This site on superoxide dismutase posed a mixed chemical problem: a helical binder had to cover aliphatic and aromatic side chains while meeting nearby acids, bases and exposed loop backbone. The binder was a 93-residue miniprotein. Structures and binding changes alike came from computational prediction, and nothing was measured at the bench.

Target sequence: MREIITLIEEKSSPQDIEIIPLNFEDKDVSPVLSKDTLNLHYGKLAHGYADRYNKGEGDKDFNYAGVFLHNLLFTQFREVRNTNKPNGPMLGFIKKHFGNYDNMKDKFEEEAMKLQGSNWIYLAHDGSIKTIKNHDVRNDILLLIDWWEHAWLLDYGSDKKKYLKEQWKIINWNVINTRWGKSL

Starting binder: GLQEIIDKLKEVLEKLKAIHAEKMKIRKKLKEIARELREAENEMLAKVEELVEMISHSVGEVEELKIAVMHAIYELKKEKERLERETGGGPNN

The predicted pose of the binder on its target:
Amino acid sequence: MREIITLIEEKSSPQDIEIIPLNFEDKDVSPVLSKDTLNLHYGKLAHGYADRYNKGEGDKDFNYAGVFLHNLLFTQFREVRNTNKPNGPMLGFIKKHFGNYDNMKDKFEEEAMKLQGSNWIYLAHDGSIKTIKNHDVRNDILLLIDWWEHAWLLDYGSDKKKYLKEQWKIINWNVINTRWGKSL
Amino acid sequence: GLQEIIDKLKEVLEKLKAIHAEKMKIRKKLKEIARELREAENEMLAKVEELVEMISHSVGEVEELKIAVMHAIYELKKEKERLERETGGGPNN
């Protein structure tokens, strides 16, 4: 009986790790992200990490980190709106650490433009701007931007500055507030 | 122990997946209503858009919980594999 229960517990049918379905349509984030970029980045690359992780192929920790970071990335996006600006607790957070939202964006962009190679860049719980080489898990992510070439090349060519300036337009600050609330 | 916690987290994840799908269906239906009402009544469209905003916030909260649960499952599976290697699998020859 106990051996049968152990066997049943070890047979996991459902996929434990997934790329979360998008909660927006491609037209909602156009022209910040094209349909082609979503098909490649979300549809193929991000799902590839989950597929490899669930199959036990390649580096498990690397593939899991790819899933983790891409889920944070795509779930923080929403349709373009004038009200996509800091609100609630994050408004106070930004005032404390940067003075205002424009200052935060300027600092974030300055740090991003220093990066070379495959990186992520993010606003951390402590107000600092940090980076992640390749893919790795972090516990302190509030706002995450993908700085890998696959994120910006198709839509923006070499103009990474424009890519980042456009990213602000689709940030869901309700999600960022949820992340900040969890850290308290 | 750890397997029991992992199993409970998987159950929570399955519930979160179902809740996520339901909330996304509601959001889609509300957006469709907004489009239909645009021609008829501007005031009712404003209320439908308010409901879309409310459910969209809830969808985001569920998605953050799904990420957290998936991460907990990942960490616990790593711990379980480590414990099994130390107690059941033994070292290489």

The binder's second helix made most of the contacts, with I67 against target I20, F68, N71 and L72, and M70 against target I17, E18 and I20. Its first helix reached target D16, P21, N23 and D28. Each variant was compared with the parent sequence, meaning the best design up to that point.

Y74->F, in the second helix, left predicted binding essentially unchanged. Binder Y74 had rested against target Y53 and Y64 and hydrogen-bonded to target D61. Phenylalanine kept both aromatic contacts without that bond, suggesting that the hydroxyl was dispensable. The parent sequence was retained.

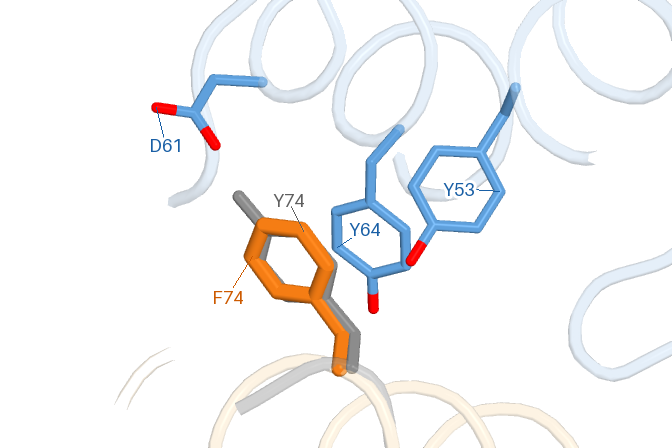
Y74->F beside target Y53, D61 and Y64, with the old side chain gray, the new one orange and target residues blue. Dashes in these pictures mark polar contacts in a single prediction; the text counts only contacts that most of the models share.

Y74->L was predicted to bind worse and was dropped. Leucine also touched target Y53 and Y64 and lacked the bond to D61. Since phenylalanine had tolerated losing that bond, the likelier cause was that a smaller, branched side chain fitted the two tyrosines less well than a flat ring.

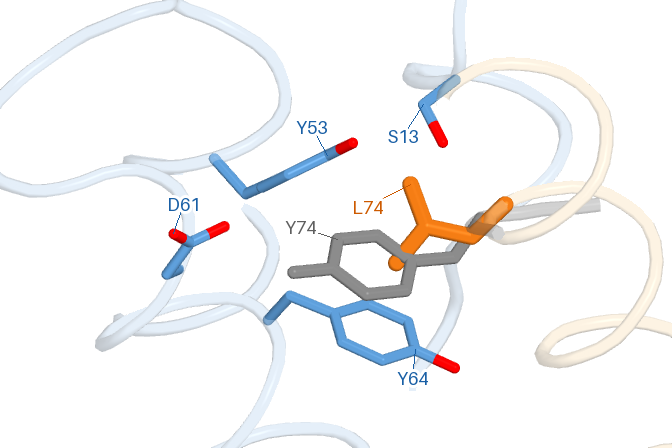
Y74->L with target S13, Y53, D61 and Y64.

K78->E had a neutral predicted effect and was not kept. The lysine, in the second helix, had only grazed target D61. Glutamate formed a salt bridge with target K60 but also sat near the like charge of D61, so attraction and repulsion may have cancelled.

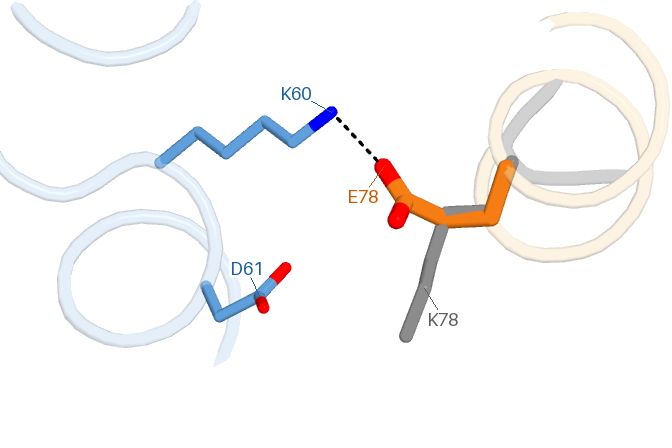
K78->E with target K60 and D61.

E64->Y/Y74->R was computed to be about level with the parent sequence, which stayed. Binder E64 had lain along target V175, T178 and R179, forming a salt bridge with R179 and a backbone hydrogen bond to K182. Tyrosine gave up the salt bridge but contacted target L72, T178, R179, K182 and L184. Binder R74 stayed against the two target tyrosines and paired with D61. Arginine's flat, charged tip may have stood in for the ring, though either substitution could have masked the other's effect.

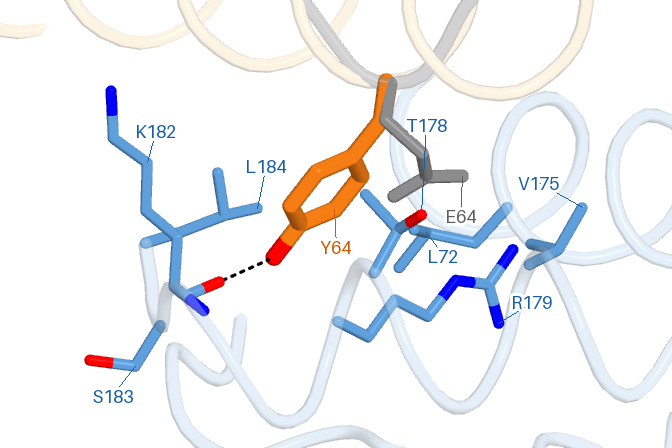
E64->Y with target L72, V175, T178, R179, K182, S183 and L184.

E63->V/E64->A gave a predicted loss and was discarded. Binder E63, in the second helix, had contacted target I20, N23 and T75 and hydrogen-bonded to N23. Valine kept only I20 and T75, while alanine at 64 touched only target K182. Shortening both side chains removed polar bonds and packing together, a plausible cause that could not be assigned to either position.

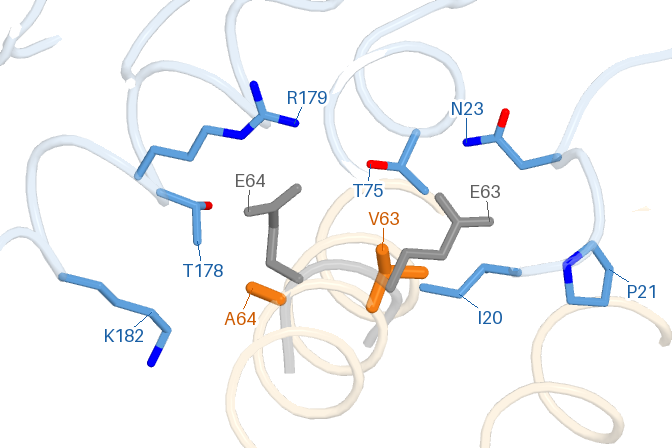
E63->V/E64->A with target I20, P21, N23, T75, T178, R179 and K182.

K31->R/E53->S made no appreciable predicted difference and was set aside. K31 in the binder's first helix had paired with target D28, and E53 in the second with target R78 and R81. Neither replacement held a lasting contact. These salt bridges apparently added little, as is common where water competes for charged groups.

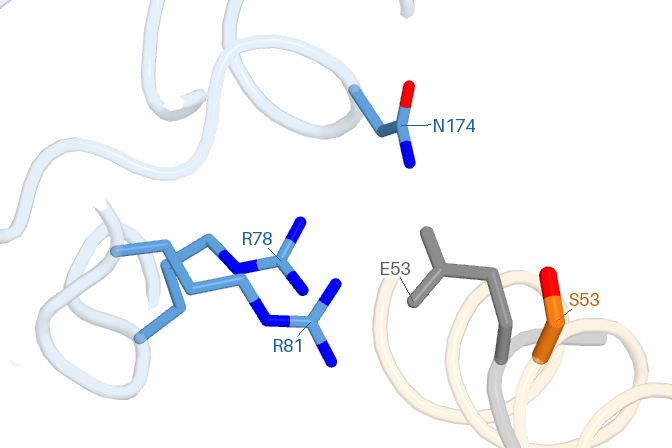
E53->S with target R78, R81 and N174.

For R27->F/E64->K, the predicted effect was negligible, and the parent sequence remained. Binder R27, in the first helix, had hydrogen-bonded to the backbone of target N23; phenylalanine leaned on that residue instead. Lysine at 64 lost the R179 salt bridge but lay against target T178 and bonded to its backbone. Binder K10 and L13 also settled against target D16. An acid at 64 therefore seemed unnecessary, at least in this combination.

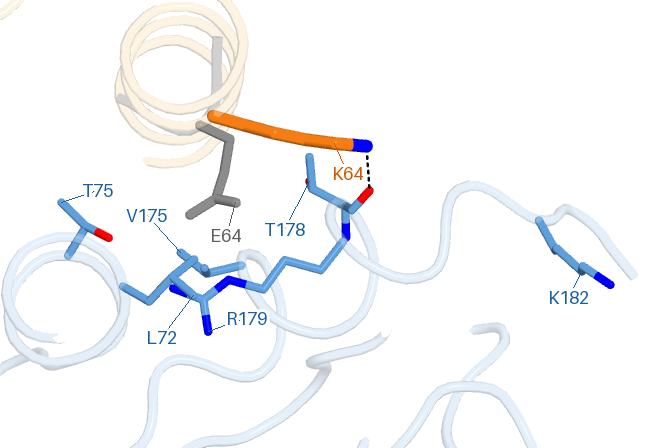
E64->K with target L72, T75, V175, T178, R179 and K182.

R27->E was predicted to bind about as well as the parent sequence and was not adopted. The bond to the backbone of target N23 disappeared with nothing in its place, implying that it had contributed little.

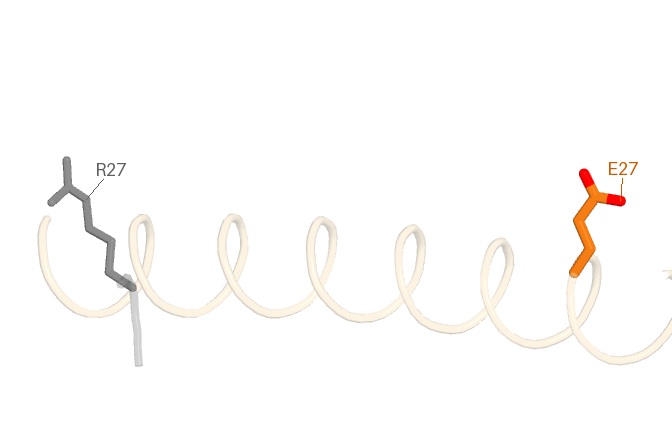
R27->E, with the old binder laid onto the new pose and no target residue near enough to draw.

H20->Y, in the first helix, brought neither a predicted gain nor a loss. Histidine had touched target P21, whereas tyrosine found no consistent partner. The histidine contact appeared expendable, and the parent sequence was left as it was.

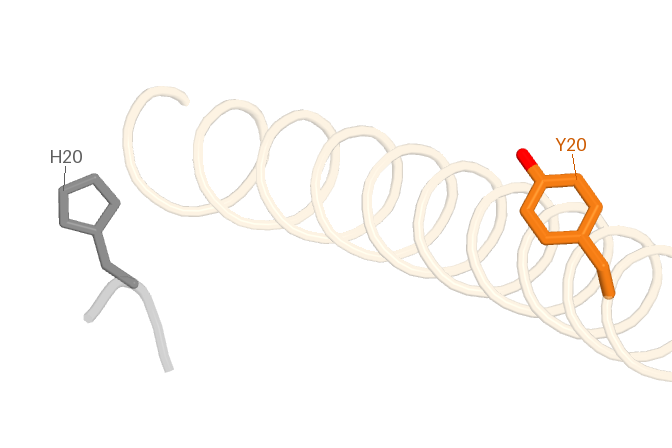
H20->Y, with the old binder overlaid on the new pose and no target residue close enough to show.

R27->N/K77->H was computed to be neutral and went no further. Asparagine at 27 lost hold of target N23. In the second helix, K77 had formed a salt bridge with target D16, while histidine lay against target P14 and bonded to its backbone. One polar contact may simply have replaced another along this loop.

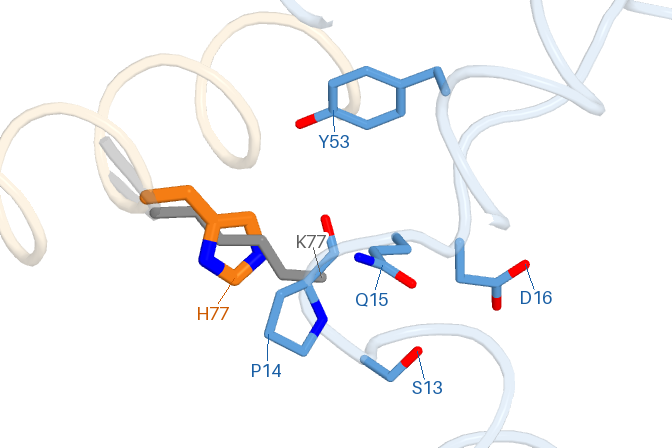
K77->H with target S13, P14, Q15, D16 and Y53.

E63->L/E64->D was computed to be strongly unfavorable and was rejected. The binder could no longer be placed reliably, so there were no new contacts to interpret. Leucine could not have supplied the glutamate's hydrogen bond to target N23, and aspartate has a shorter reach and forms helices less readily than glutamate. Either might have contributed.

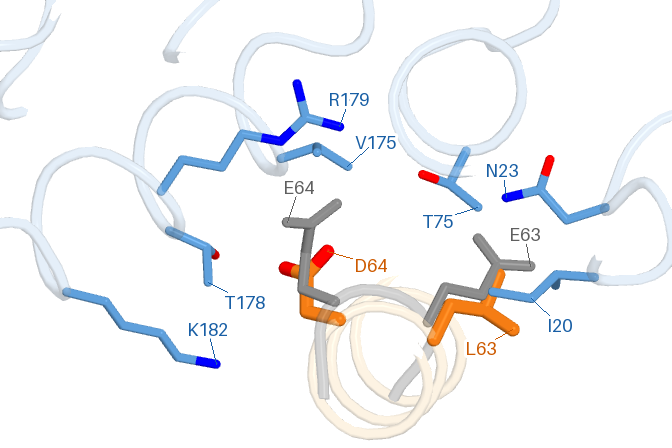
E63->L/E64->D with target I20, N23, T75, V175, T178, R179 and K182.

H20->R gave a predicted gain and became the parent sequence. The histidine's contact with target P21 was lost, and arginine showed no persistent contact in this variant, so the contacts did not explain the result. Tyrosine had brought no such gain, hinting that arginine's charge or flexible reach mattered more than bulk.

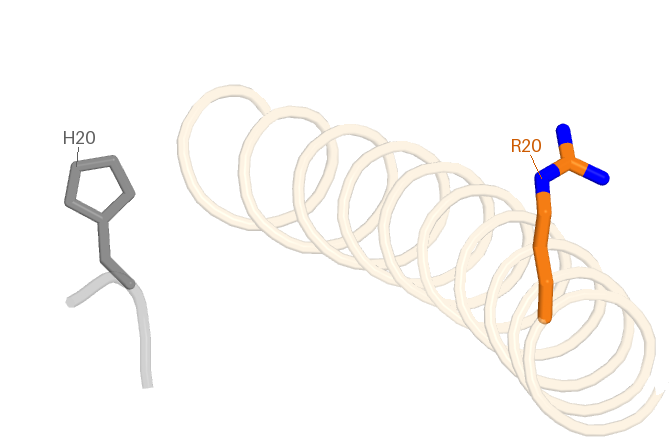
H20->R, with the old binder superimposed on the new pose and no target residue within drawing range.

E81->L left predicted binding where it was and was not carried forward. Binder E81, in the second helix, had formed a salt bridge with target K60, and leucine made no regular contact. This ion pair, too, seemed to carry little weight.

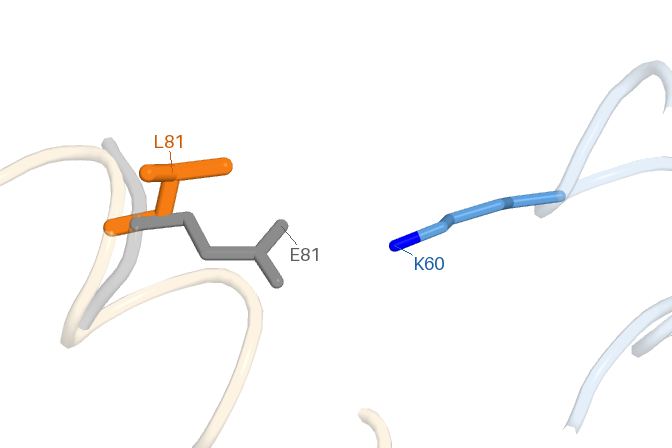
E81->L with target K60.

With H57->V, computed binding hardly moved. Histidine and valine both rested on target N174 from the second helix, suggesting that this contact did not require a ring. The parent sequence was kept.

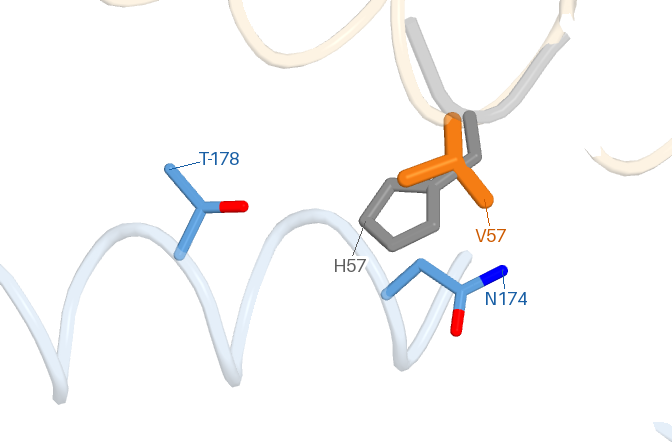
H57->V with target N174 and T178.

The predicted effect of E41->N/H57->K was strongly positive, and the pair entered the parent sequence. Position 41, in a binder loop, had no stable target contact before or after, and lysine at 57 lay on target N174 as histidine had. Elsewhere, binder K10 and L13 gained packing against target D16, and K17 against target E18, while binder E64 lost its backbone bond to target K182. A closer fit of the first helix may have helped, although the D16 contacts had also appeared with R27->F/E64->K without a predicted gain. Both substitutions made the binder more positive, but neither was tested alone.

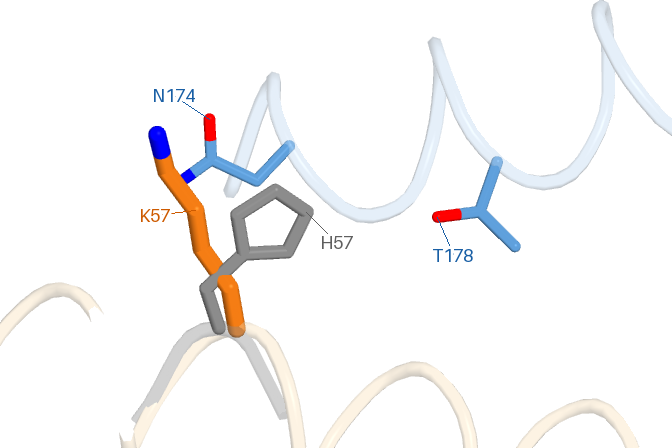
H57->K with target N174 and T178.

R27->S/E63->R produced a large predicted loss and was discarded. Serine lost the bond to the backbone of target N23. Arginine at 63 kept the glutamate's contacts with target I20, N23 and T75 and added a bond to the backbone of target P21. Meanwhile binder R20, which in this parent sequence lay on target I20 and bonded to that same P21 backbone, lost both contacts, and binder K17 left target E18. The two arginines may have competed for one stretch of loop. Earlier tolerance at 27 pointed toward position 63 as the cause, without proving it.

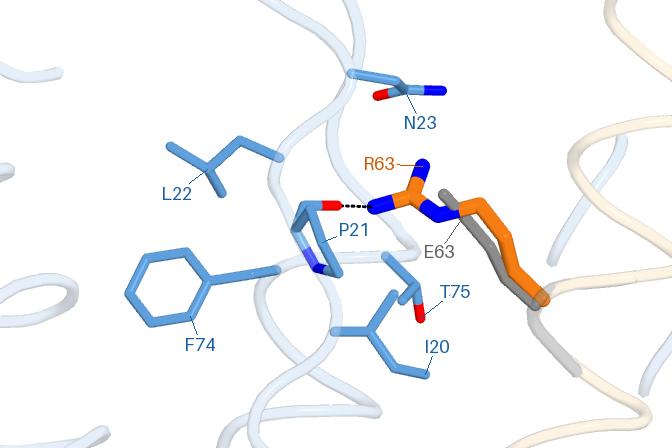
E63->R with target I20, P21, L22, N23, F74 and T75.

The best design overall carried H20->R/E41->N/H57->K. It was predicted to bind far better than the starting binder, with a confidently modelled interface.

Final binder: GLQEIIDKLKEVLEKLKAIRAEKMKIRKKLKEIARELREANNEMLAKVEELVEMISKSVGEVEELKIAVMHAIYELKKEKERLERETGGGPNN

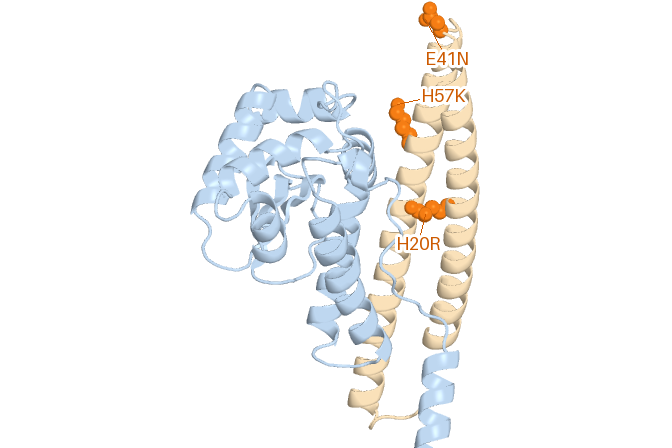
The final complex, with the target pale blue, the binder pale orange and side chains that differ from the start as orange spheres.

The predictions favored a binder whose second helix covered the target's hydrophobic and aromatic residues. Binder I67 and M70 met the surface around target I20, and H71 touched target F68 and bonded to target Y64, although these positions were never varied. Against target Y53 and Y64, binder position 74 suited an aromatic ring better than leucine, and arginine was tolerated in a paired substitution. Glutamate was the safest choice at binder 63, bonding to target N23, since every variant that replaced it was predicted to bind worse, always alongside another substitution. Binder 64 accepted long side chains of varied charge near target T178, whereas alanine and aspartate appeared only in variants with predicted losses.

Beyond that core, the predictions favored N41 and K57 together, and arginine at binder 20, which in the final model lay on target I20 and P21 and bonded to the backbone of P21 and L22. Salt bridges from binder 31, 53, 77 and 81 appeared replaceable. The changes to avoid were leucine at 74, shortening 63 and 64 together, and probably a second arginine crowding the target loop at P21.